User: A proline sits in a loop beside a helix on this DUF3168 domain-containing protein, and a 63-residue minibinder is modelled against both.

Target: MARKGLTQIELEMYAALEELMGNTIKGTFYPSEVRPLEATTEDAVLTVSNATADQIQEGRARLNIYVPDINNGGESLVPDKGRLAELEAITDTVVEKLNEADTAYTFDLFQATATIAVPGKSEHFVNIGIHFKLATFSN

Starting binder: SKGMEALMLAFGLTEDQQELLRKAPNLTEEQFVEAFMGLPSKIEQSEEIARIFFKIAVRNYRQ

Here is the predicted structure of the unmutated complex.
């Protein structure tokens, strides 16, 4: 099994999560930082970085799921806490789907899933921090 | 469709690559891979990458 480039890793992770995201989010699943700045839909963004060690290729990915704030009858928009909680709860399913897709990888979490406000926009995002390892070797 | 547009944008796919992706459901995997590997590309190419694009494209463009 050969070392993989970031393009291949990102595509493999995107493909592994595409069905889950399509069945979960209301908007679009982006494979990188190409979500439009003005987007107001519930979108997911997968970003991948690679920190290579000698015998094991490893790195981190983040799956950010953006949820628009809602009007609960007040004068300002507030976080959609119900939806954010639902999305936080998919964390283990995300990792499970990644591990099912390709046995050459090991995926786990590098941090607890968090909800973060987006400065300057009326939205919050769920941040799922994924660590991956890939054994590299020549055959 | 919006996911495919996002994918094409994210990976800087050329117009010829984008057209090939739209035609993927009408091709066998090997026909697609051969065609994909024959196109100019801004990103690194391999048959593995081509097969991943085929899988995604067929899933998204199948009628």
């Amino acid at each position: 099994m050969a070392r993989k480039g970031l393009t291949q890793i990102e595509l493999e992770m995107y493909a592994a999560l595409e069905e889950l995201m399509g069945n979960t989010i209301k908007g679009t699943f982006y494979p990188s930082e190409v979500r439009p700045l003005e987007a107001t839909t519930e979108d997911a963004v997968l970003t991948v970085s690679n920190a290579t060690a000698d015998q094991i290729q490893e790195g981190r990915a983040r799956l950010n799921i953006y949820v628009p704030d809602i009007n609960n009858g007040g004068e300002s928009l507030v976080p959609d806490k119900g939806r954010l909680a639902e999305l936080e709860a998919i964390t283990d399913t995300v990792v499970e789907k990644l591990n099912e897709a390709d046995t050459a990888y090991t995926f786990d979490l590098f941090q607890a899933t968090a909800t973060i406000a987006v400065p300057g926009k009326s939205e919050h995002f769920v941040n799922i921090g994924i660590h991956f390892k890939l054994a590299t070797f020549s055959n | 469709s919006k996911g495919m547009e996002a994918l094409m944008l994210a990976f800087g796919l050329t117009e010829d690559q984008q057209e090939l992706l739209r035609k993927a459901p009408n091709l066998t995997e090997e026909q697609f891979v051969e065609a994909f590997m024959g196109l100019p590309s801004k990103i690194e190419q391999s048959e593995e990458i081509a097969r991943i694009f085929f899988k995604i494209a067929v899933r998204n463009y199948r009628q």

How do they meet?

Advisor: The binder's first helix lies over target Pro31, Tyr30 and Val34. Its fourth follows the target helix from Gln8 to Glu18, and both reach target Leu11. Every structure and shift in binding here is computed, not measured. Each variant is compared with the reference, the best design so far.

User: Imagine the starting binder with A6S+I49M+F53L. How does its affinity compare?

Advisor: Much lower, by prediction. In the reference, binder Ala6, Ile49 and Phe53 rest on target Tyr30, Gln8 and Leu11 respectively. The variant has no reliable pose, so lost nonpolar fit is only a guess.

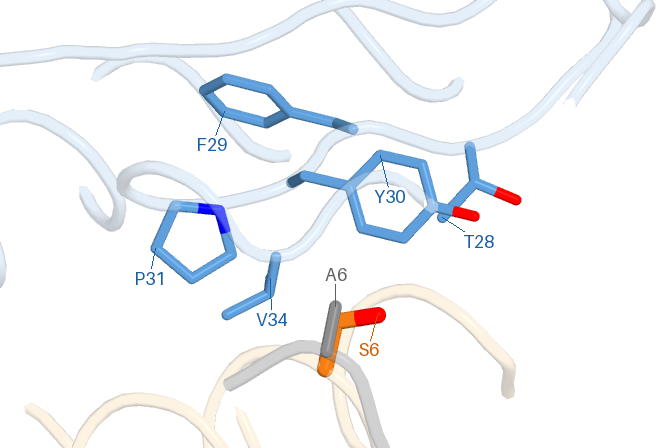
A6S is shown near target Tyr30 and Pro31, with the old side chain gray, the new one orange and target residues blue. Each close-up shows one of several predicted models, with close polar atoms joined by dashes; only those that persist from model to model count as bonds in the text.

User: Is L7Y+F53Y+R59Y an upgrade or a downgrade?

Advisor: A large predicted downgrade, with no dependable pose. Binder Leu7 and Phe53 cover target Tyr14, Pro31 and Leu11, where added hydroxyls may be hard to accommodate. Tyrosine also cannot replace binder Arg59's salt bridge to target Glu18.

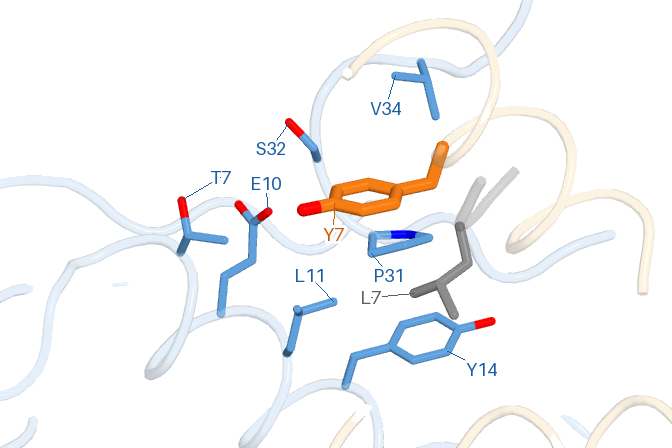
L7Y is shown with target Leu11, Tyr14 and Pro31.

User: Is I49Q+N60R a gain or a loss?

Advisor: Seemingly a heavy loss in the model. Binder Arg60 trades asparagine's hydrogen bond to target Glu18 for a salt bridge, while position 49 moves from target Gln8 to Leu11. Contacts appear elsewhere, but binder Leu7 leaves target Pro31 and binder Glu48 loses its hydrogen bond to target Gln8. The new charge pair may not repay that rearrangement.

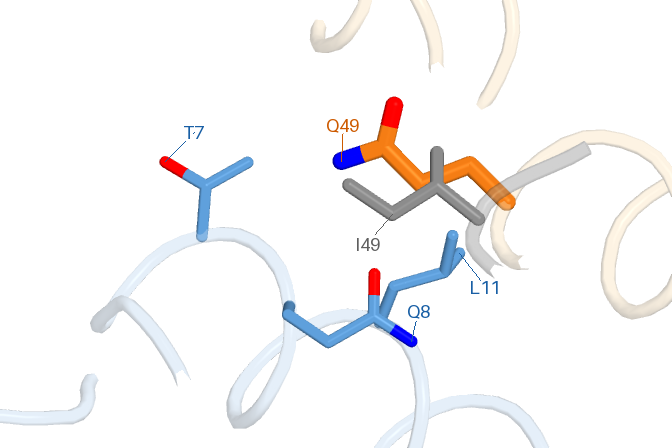
I49Q is shown with target Thr7, Gln8 and Leu11.

User: Suppose the reference carries L9M+A10L+I52K. What happens to affinity?

Advisor: It is predicted to fall sharply, and the binder cannot be placed with confidence. Binder Leu9 and Ala10 sit against the target's Pro31–Val34 loop, which leucine at 10 might crowd. Lysine at 52 could pair with target Glu12, but replaces an isoleucine that also covers target Leu11.

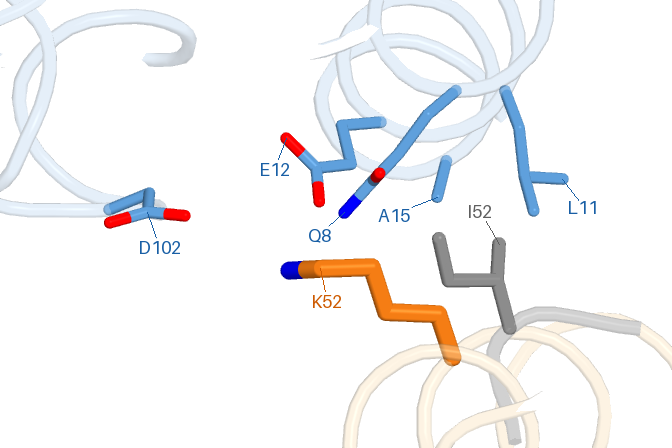
I52K is shown with target Gln8, Leu11, Glu12 and Ala15.

User: Upgrade or downgrade for L9K+I49D+N60Q?

Advisor: A severe computed downgrade, without a trustworthy pose. Charges replace binder Leu9 and Ile49, which lean on target Val34 and Gln8, and the binder amide bonded to target Glu18 grows longer. Any of these could contribute.

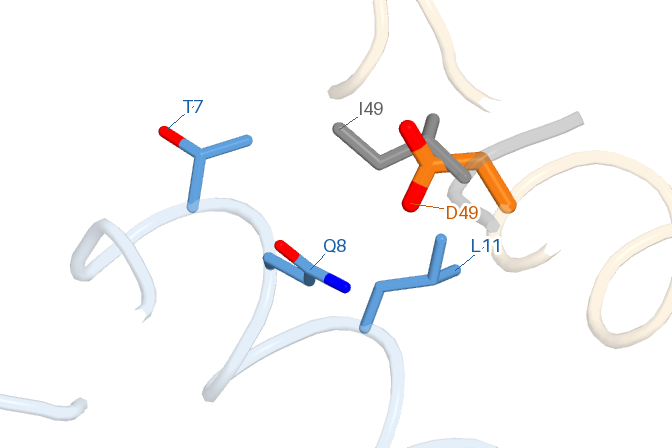
I49D is shown with target Thr7, Gln8 and Leu11.

User: Does F11H+I49S+I56L gain or lose?

Advisor: It is expected to lose a great deal. Binder His11 and Ser49 form hydrogen bonds to target Glu10 and Gln8, and binder Leu56 reaches target Glu18 as well as Ala15. However, position 11 leaves target Pro31, and binder Leu9 and Ala10 leave target Val34. The polar gains apparently fail to cover the lost packing.

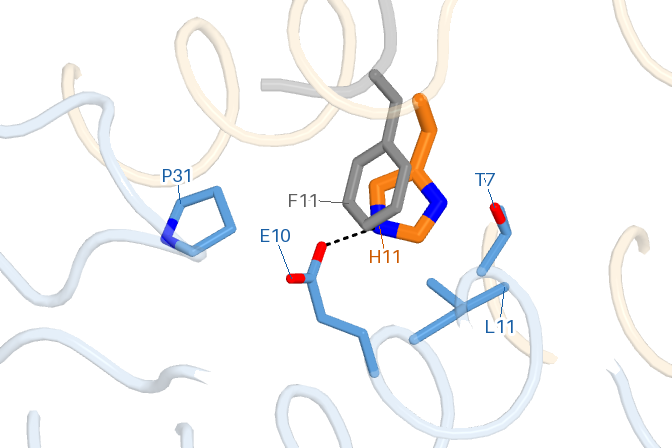
F11H is shown with target Thr7, Glu10, Leu11 and Pro31.

User: How would affinity compare with just L9K+P40E?

Advisor: Predicted affinity is lower. Binder Lys9 gives up leucine's contact with target Val34, and binder position 40 has no lasting target contact either way. Lost nonpolar cover is plausible, though replacing a loop proline could also affect the binder's fold.

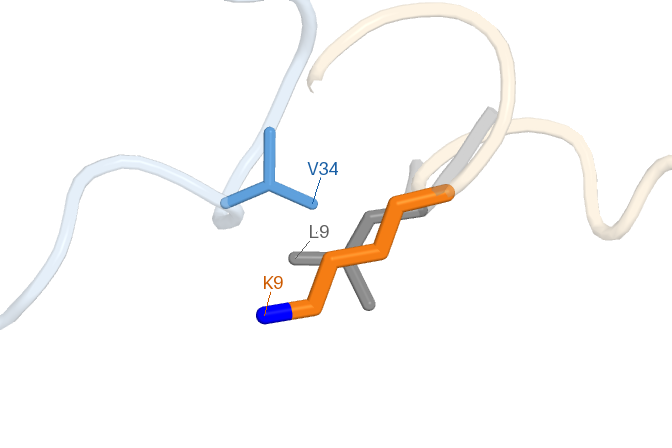
L9K is shown with target Val34.

User: Would A6I+A10Q+F53W be an upgrade?

Advisor: It is modelled as a major downgrade. Binder Ile6 adds contact with target Pro31, Gln10 bonds to the backbone of target Ser32, and Trp53 stays on target Leu11. Yet binder positions 9 and 10 lose target Val34, and binder Phe11 loses target Pro31. The extra bulk may prop the helix away from the loop.

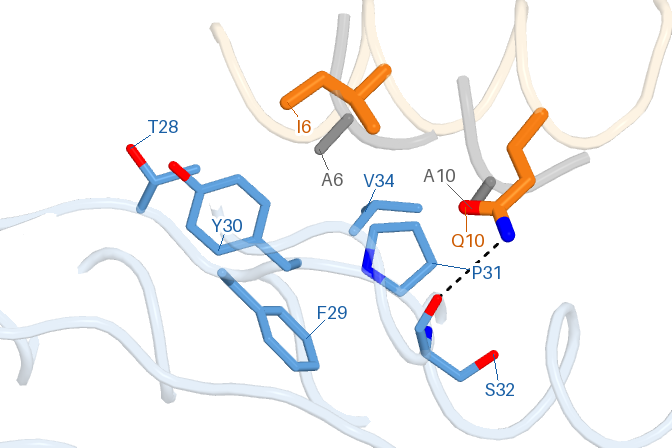
A6I and A10Q are shown with target Tyr30, Pro31, Ser32 and Val34.

User: Gain or loss for L7V+I56N?

Advisor: A steep predicted loss, with no convincing pose. Binder Leu7 spans target Tyr14 and Pro31, and binder Ile56 covers target Ala15. Shortening one and making the other polar could weaken packing from both helices.

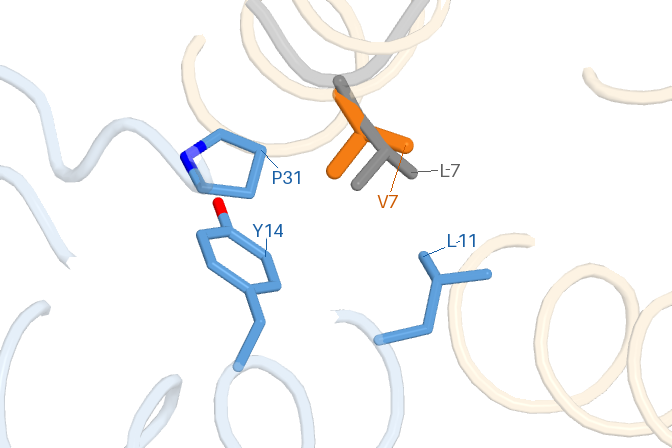
L7V is shown with target Leu11, Tyr14 and Pro31.

User: Picture the reference with L9A+E48M. Where does affinity go?

Advisor: Far down, in the prediction, and the pose is uncertain. Alanine has less reach toward target Val34 than binder Leu9, and methionine cannot reproduce binder Glu48's hydrogen bond to target Gln8.

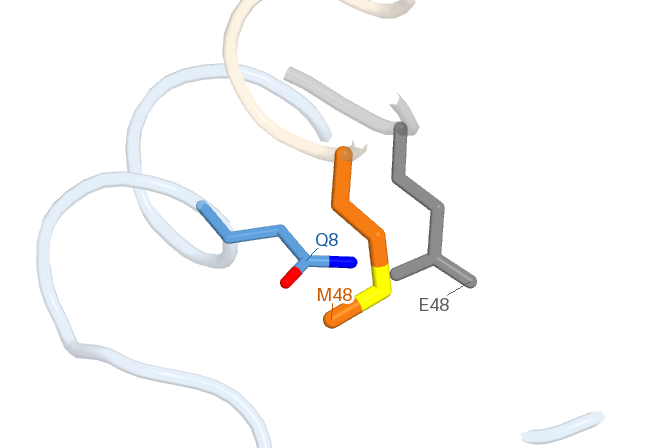
E48M is shown with target Gln8.

User: Is K2I+A6L+R59S a step up or down?

Advisor: A long step down, as computed, with no reliable placement. Binder Lys2 and Ala6 lie against target Thr28 and Tyr30, where branched replacements may fit poorly. Serine also removes binder Arg59's charge pairing with target Glu18.

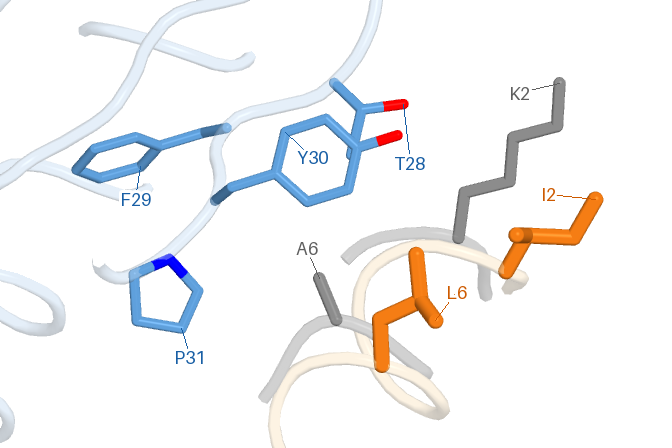
A6L and K2I are shown with target Thr28, Phe29, Tyr30 and Pro31.

User: Is G3N+L9F a gain or a loss?

Advisor: A predicted gain, and it becomes the reference. Binder Gly3 only grazes the target, whereas Asn3 rests against target Phe29 and hydrogen-bonds to its backbone. Binder Phe9 keeps leucine's contact with target Val34. The new bond to the strand is an appealing explanation, but the changes come together.

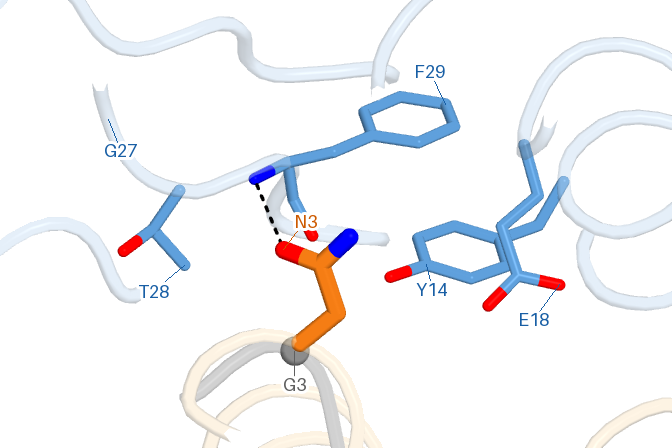
G3N is shown with target Tyr14, Thr28 and Phe29.

User: Imagine adding K2L+F9M+I56K to that. How does affinity compare?

Advisor: Predicted affinity is much lower, and no pose is dependable. Binder Lys2 only brushes the target in this reference, and methionine keeps position 9 nonpolar for target Val34. Replacing binder Ile56 with a charge over target Ala15 is one suspect.

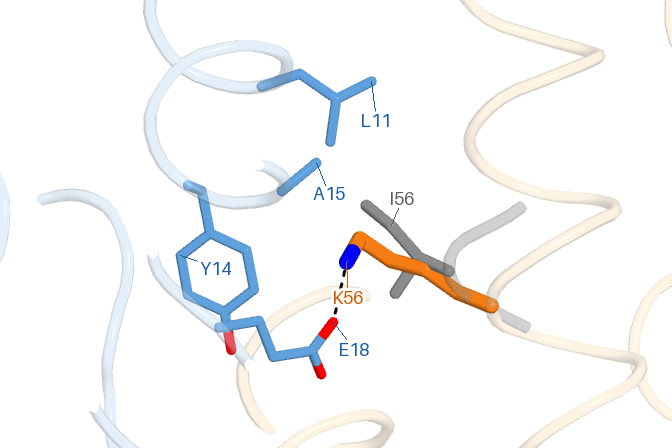
I56K is shown with target Leu11, Tyr14, Ala15 and Glu18.

User: Is F9L+F11Y+I43V an upgrade or a downgrade?

Advisor: A predicted upgrade, and all three changes carry forward. Binder Tyr11 keeps the ring's packing on target Thr7, Leu11 and Pro31, and adds hydrogen bonds to target Glu10 and the Pro31 backbone. The restored binder Leu9 still meets target Val34, and Val43, like isoleucine, only skims target Thr7. Adding polar bonds while keeping the packing probably helps, though no variant isolates F11Y.

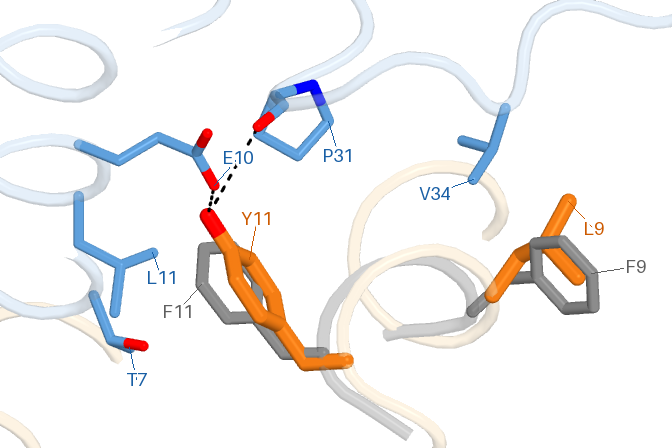
F11Y and F9L are shown with target Glu10, Leu11, Pro31 and Val34.

User: Does L7F+A10V+N60S come out as a gain or a loss?

Advisor: A large loss in the model, with no credible pose. Enlarging binder Leu7 and Ala10 may crowd target Tyr14, Pro31 and Val34. Serine may also be too short to keep binder Asn60's hydrogen bond to target Glu18.

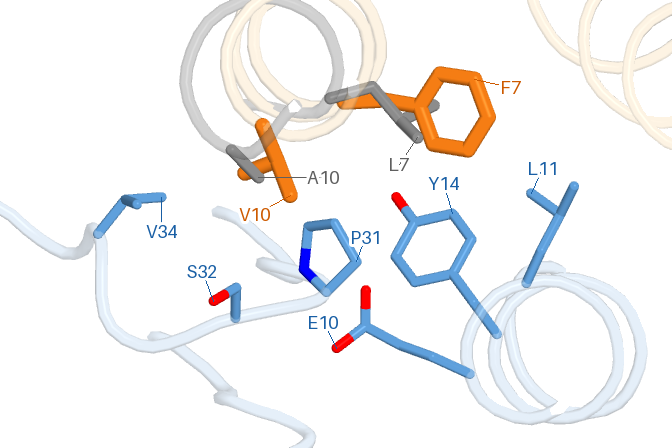
A10V and L7F are shown with target Tyr14, Pro31 and Val34.

User: Suppose only L9E+I52Q differs from the reference. What of affinity?

Advisor: It is expected to drop greatly. Binder Glu9 hardly reaches target Val34, which leucine covers. Binder Gln52 keeps isoleucine's contacts with target Leu11 and Glu12, but a polar amide is presumably a poorer partner for that leucine.

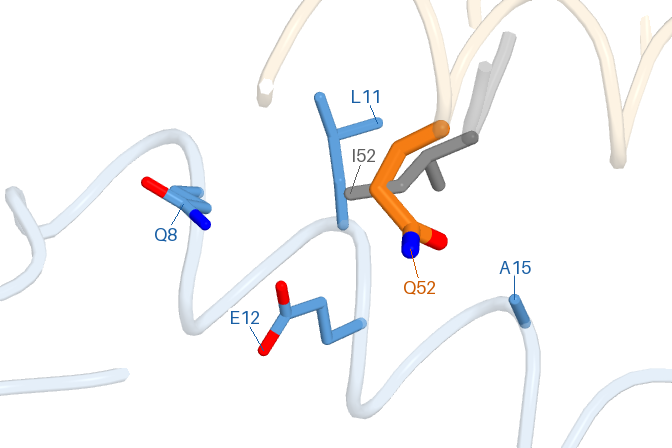
I52Q is shown with target Gln8, Leu11, Glu12 and Ala15.

User: Upgrade or downgrade for A6Y+Y11F+I52L?

Advisor: A large predicted downgrade, and the binder has no clear pose. Binder position 11 loses the hydroxyl that bonds to target Glu10 and Pro31, but earlier references dock with phenylalanine there. That casts suspicion on binder Tyr6 crowding target Tyr30, or binder Leu52 fitting differently against target Leu11.

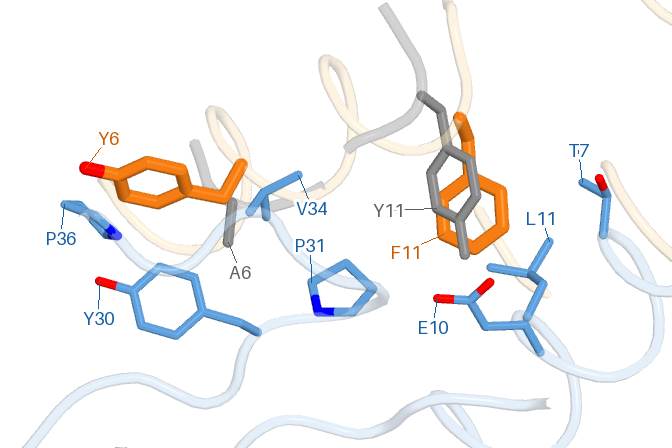
Y11F and A6Y are shown with target Glu10, Leu11, Tyr30 and Pro31.

User: Gain or loss with K2E+N3V+E48Q?

Advisor: Seemingly a big loss, by prediction. In this reference, binder Lys2 bonds to the backbone of target Lys26 and Gly27, and binder Asn3 to that of target Phe29. Glu2 and Val3 give up those bonds, with valine resting on target Tyr14 and Glu18 instead. Binder Gln48 bonds to target Gln8, which Glu48 now only grazes, but apparently cannot compensate.

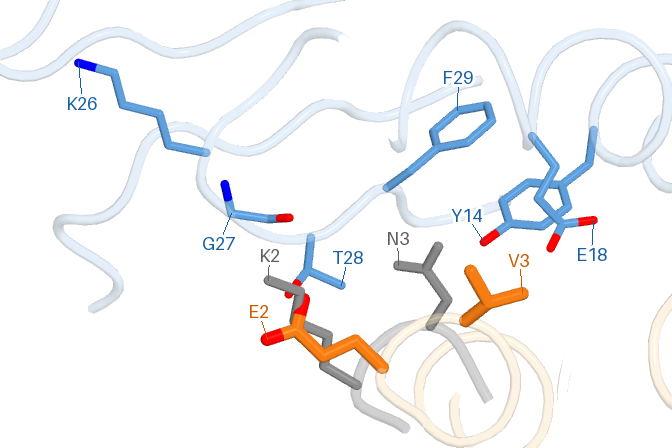
N3V and K2E are shown with target Tyr14, Lys26, Gly27 and Phe29.

User: Imagine Y11V+E48T+I52V. How does affinity compare?

Advisor: Far lower, as modelled. Binder Val11 keeps only target Leu11, giving up Thr7, Glu10 and Pro31. Binder Thr48 remains marginal, and Val52 still meets target Leu11 and Glu12. Although binder Asn3 gains hydrogen bonds to target Tyr14 and Glu18, losing the tyrosine's ring and hydroxyl probably matters more.

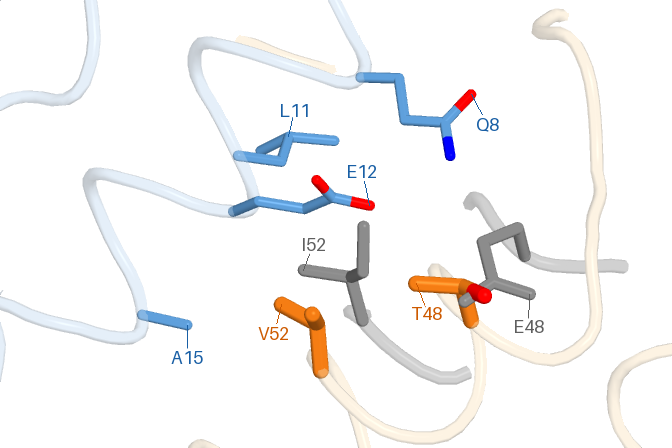
I52V and E48T are shown with target Gln8, Leu11, Glu12 and Ala15.

User: Which design comes out best overall?

Advisor: The starting binder with G3N+F11Y+I43V. It is predicted to bind better than the start, with a confidently modelled interface.

Final binder: SKNMEALMLAYGLTEDQQELLRKAPNLTEEQFVEAFMGLPSKVEQSEEIARIFFKIAVRNYRQ

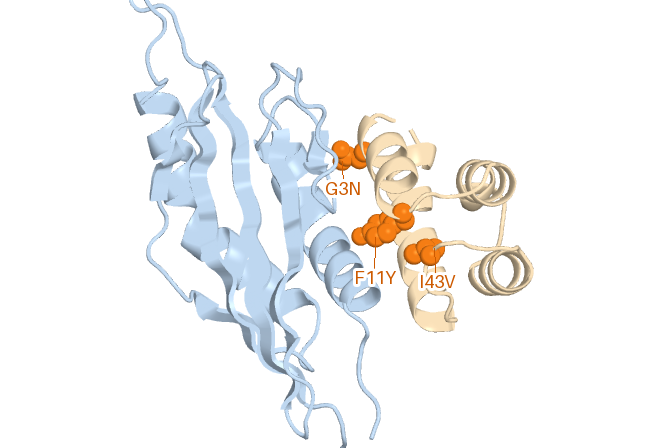
The final complex shows the target in pale blue and the binder in pale orange, with side chains that differ from the start as orange spheres.

User: What does this target want from a binder?

Advisor: The predictions favor close nonpolar packing with well-placed hydrogen bonds around it. On the binder's first helix, Tyr11 spans target Leu11 and Pro31 while bonding to Glu10 and the loop backbone. Binder Lys2 and Asn3 donate hydrogen bonds to the target backbone at Lys26, Gly27 and Phe29. Small alanines suit binder positions 6 and 10, leucine at 7 meets target Tyr14, and leucine or phenylalanine at 9 covers target Val34.

On the fourth helix, the predictions favor nonpolar Ile49, Ile52, Phe53 and Ile56 along target Gln8, Leu11 and Ala15, with binder Arg59 and Asn60 engaging target Glu18.

They disfavor bulk at binder positions 6 and 10, charge at 9, polar replacements at 49, 52 and 56, and new bonds that come at the cost of existing packing. Every variant combines changes, so these preferences for individual positions remain inferences.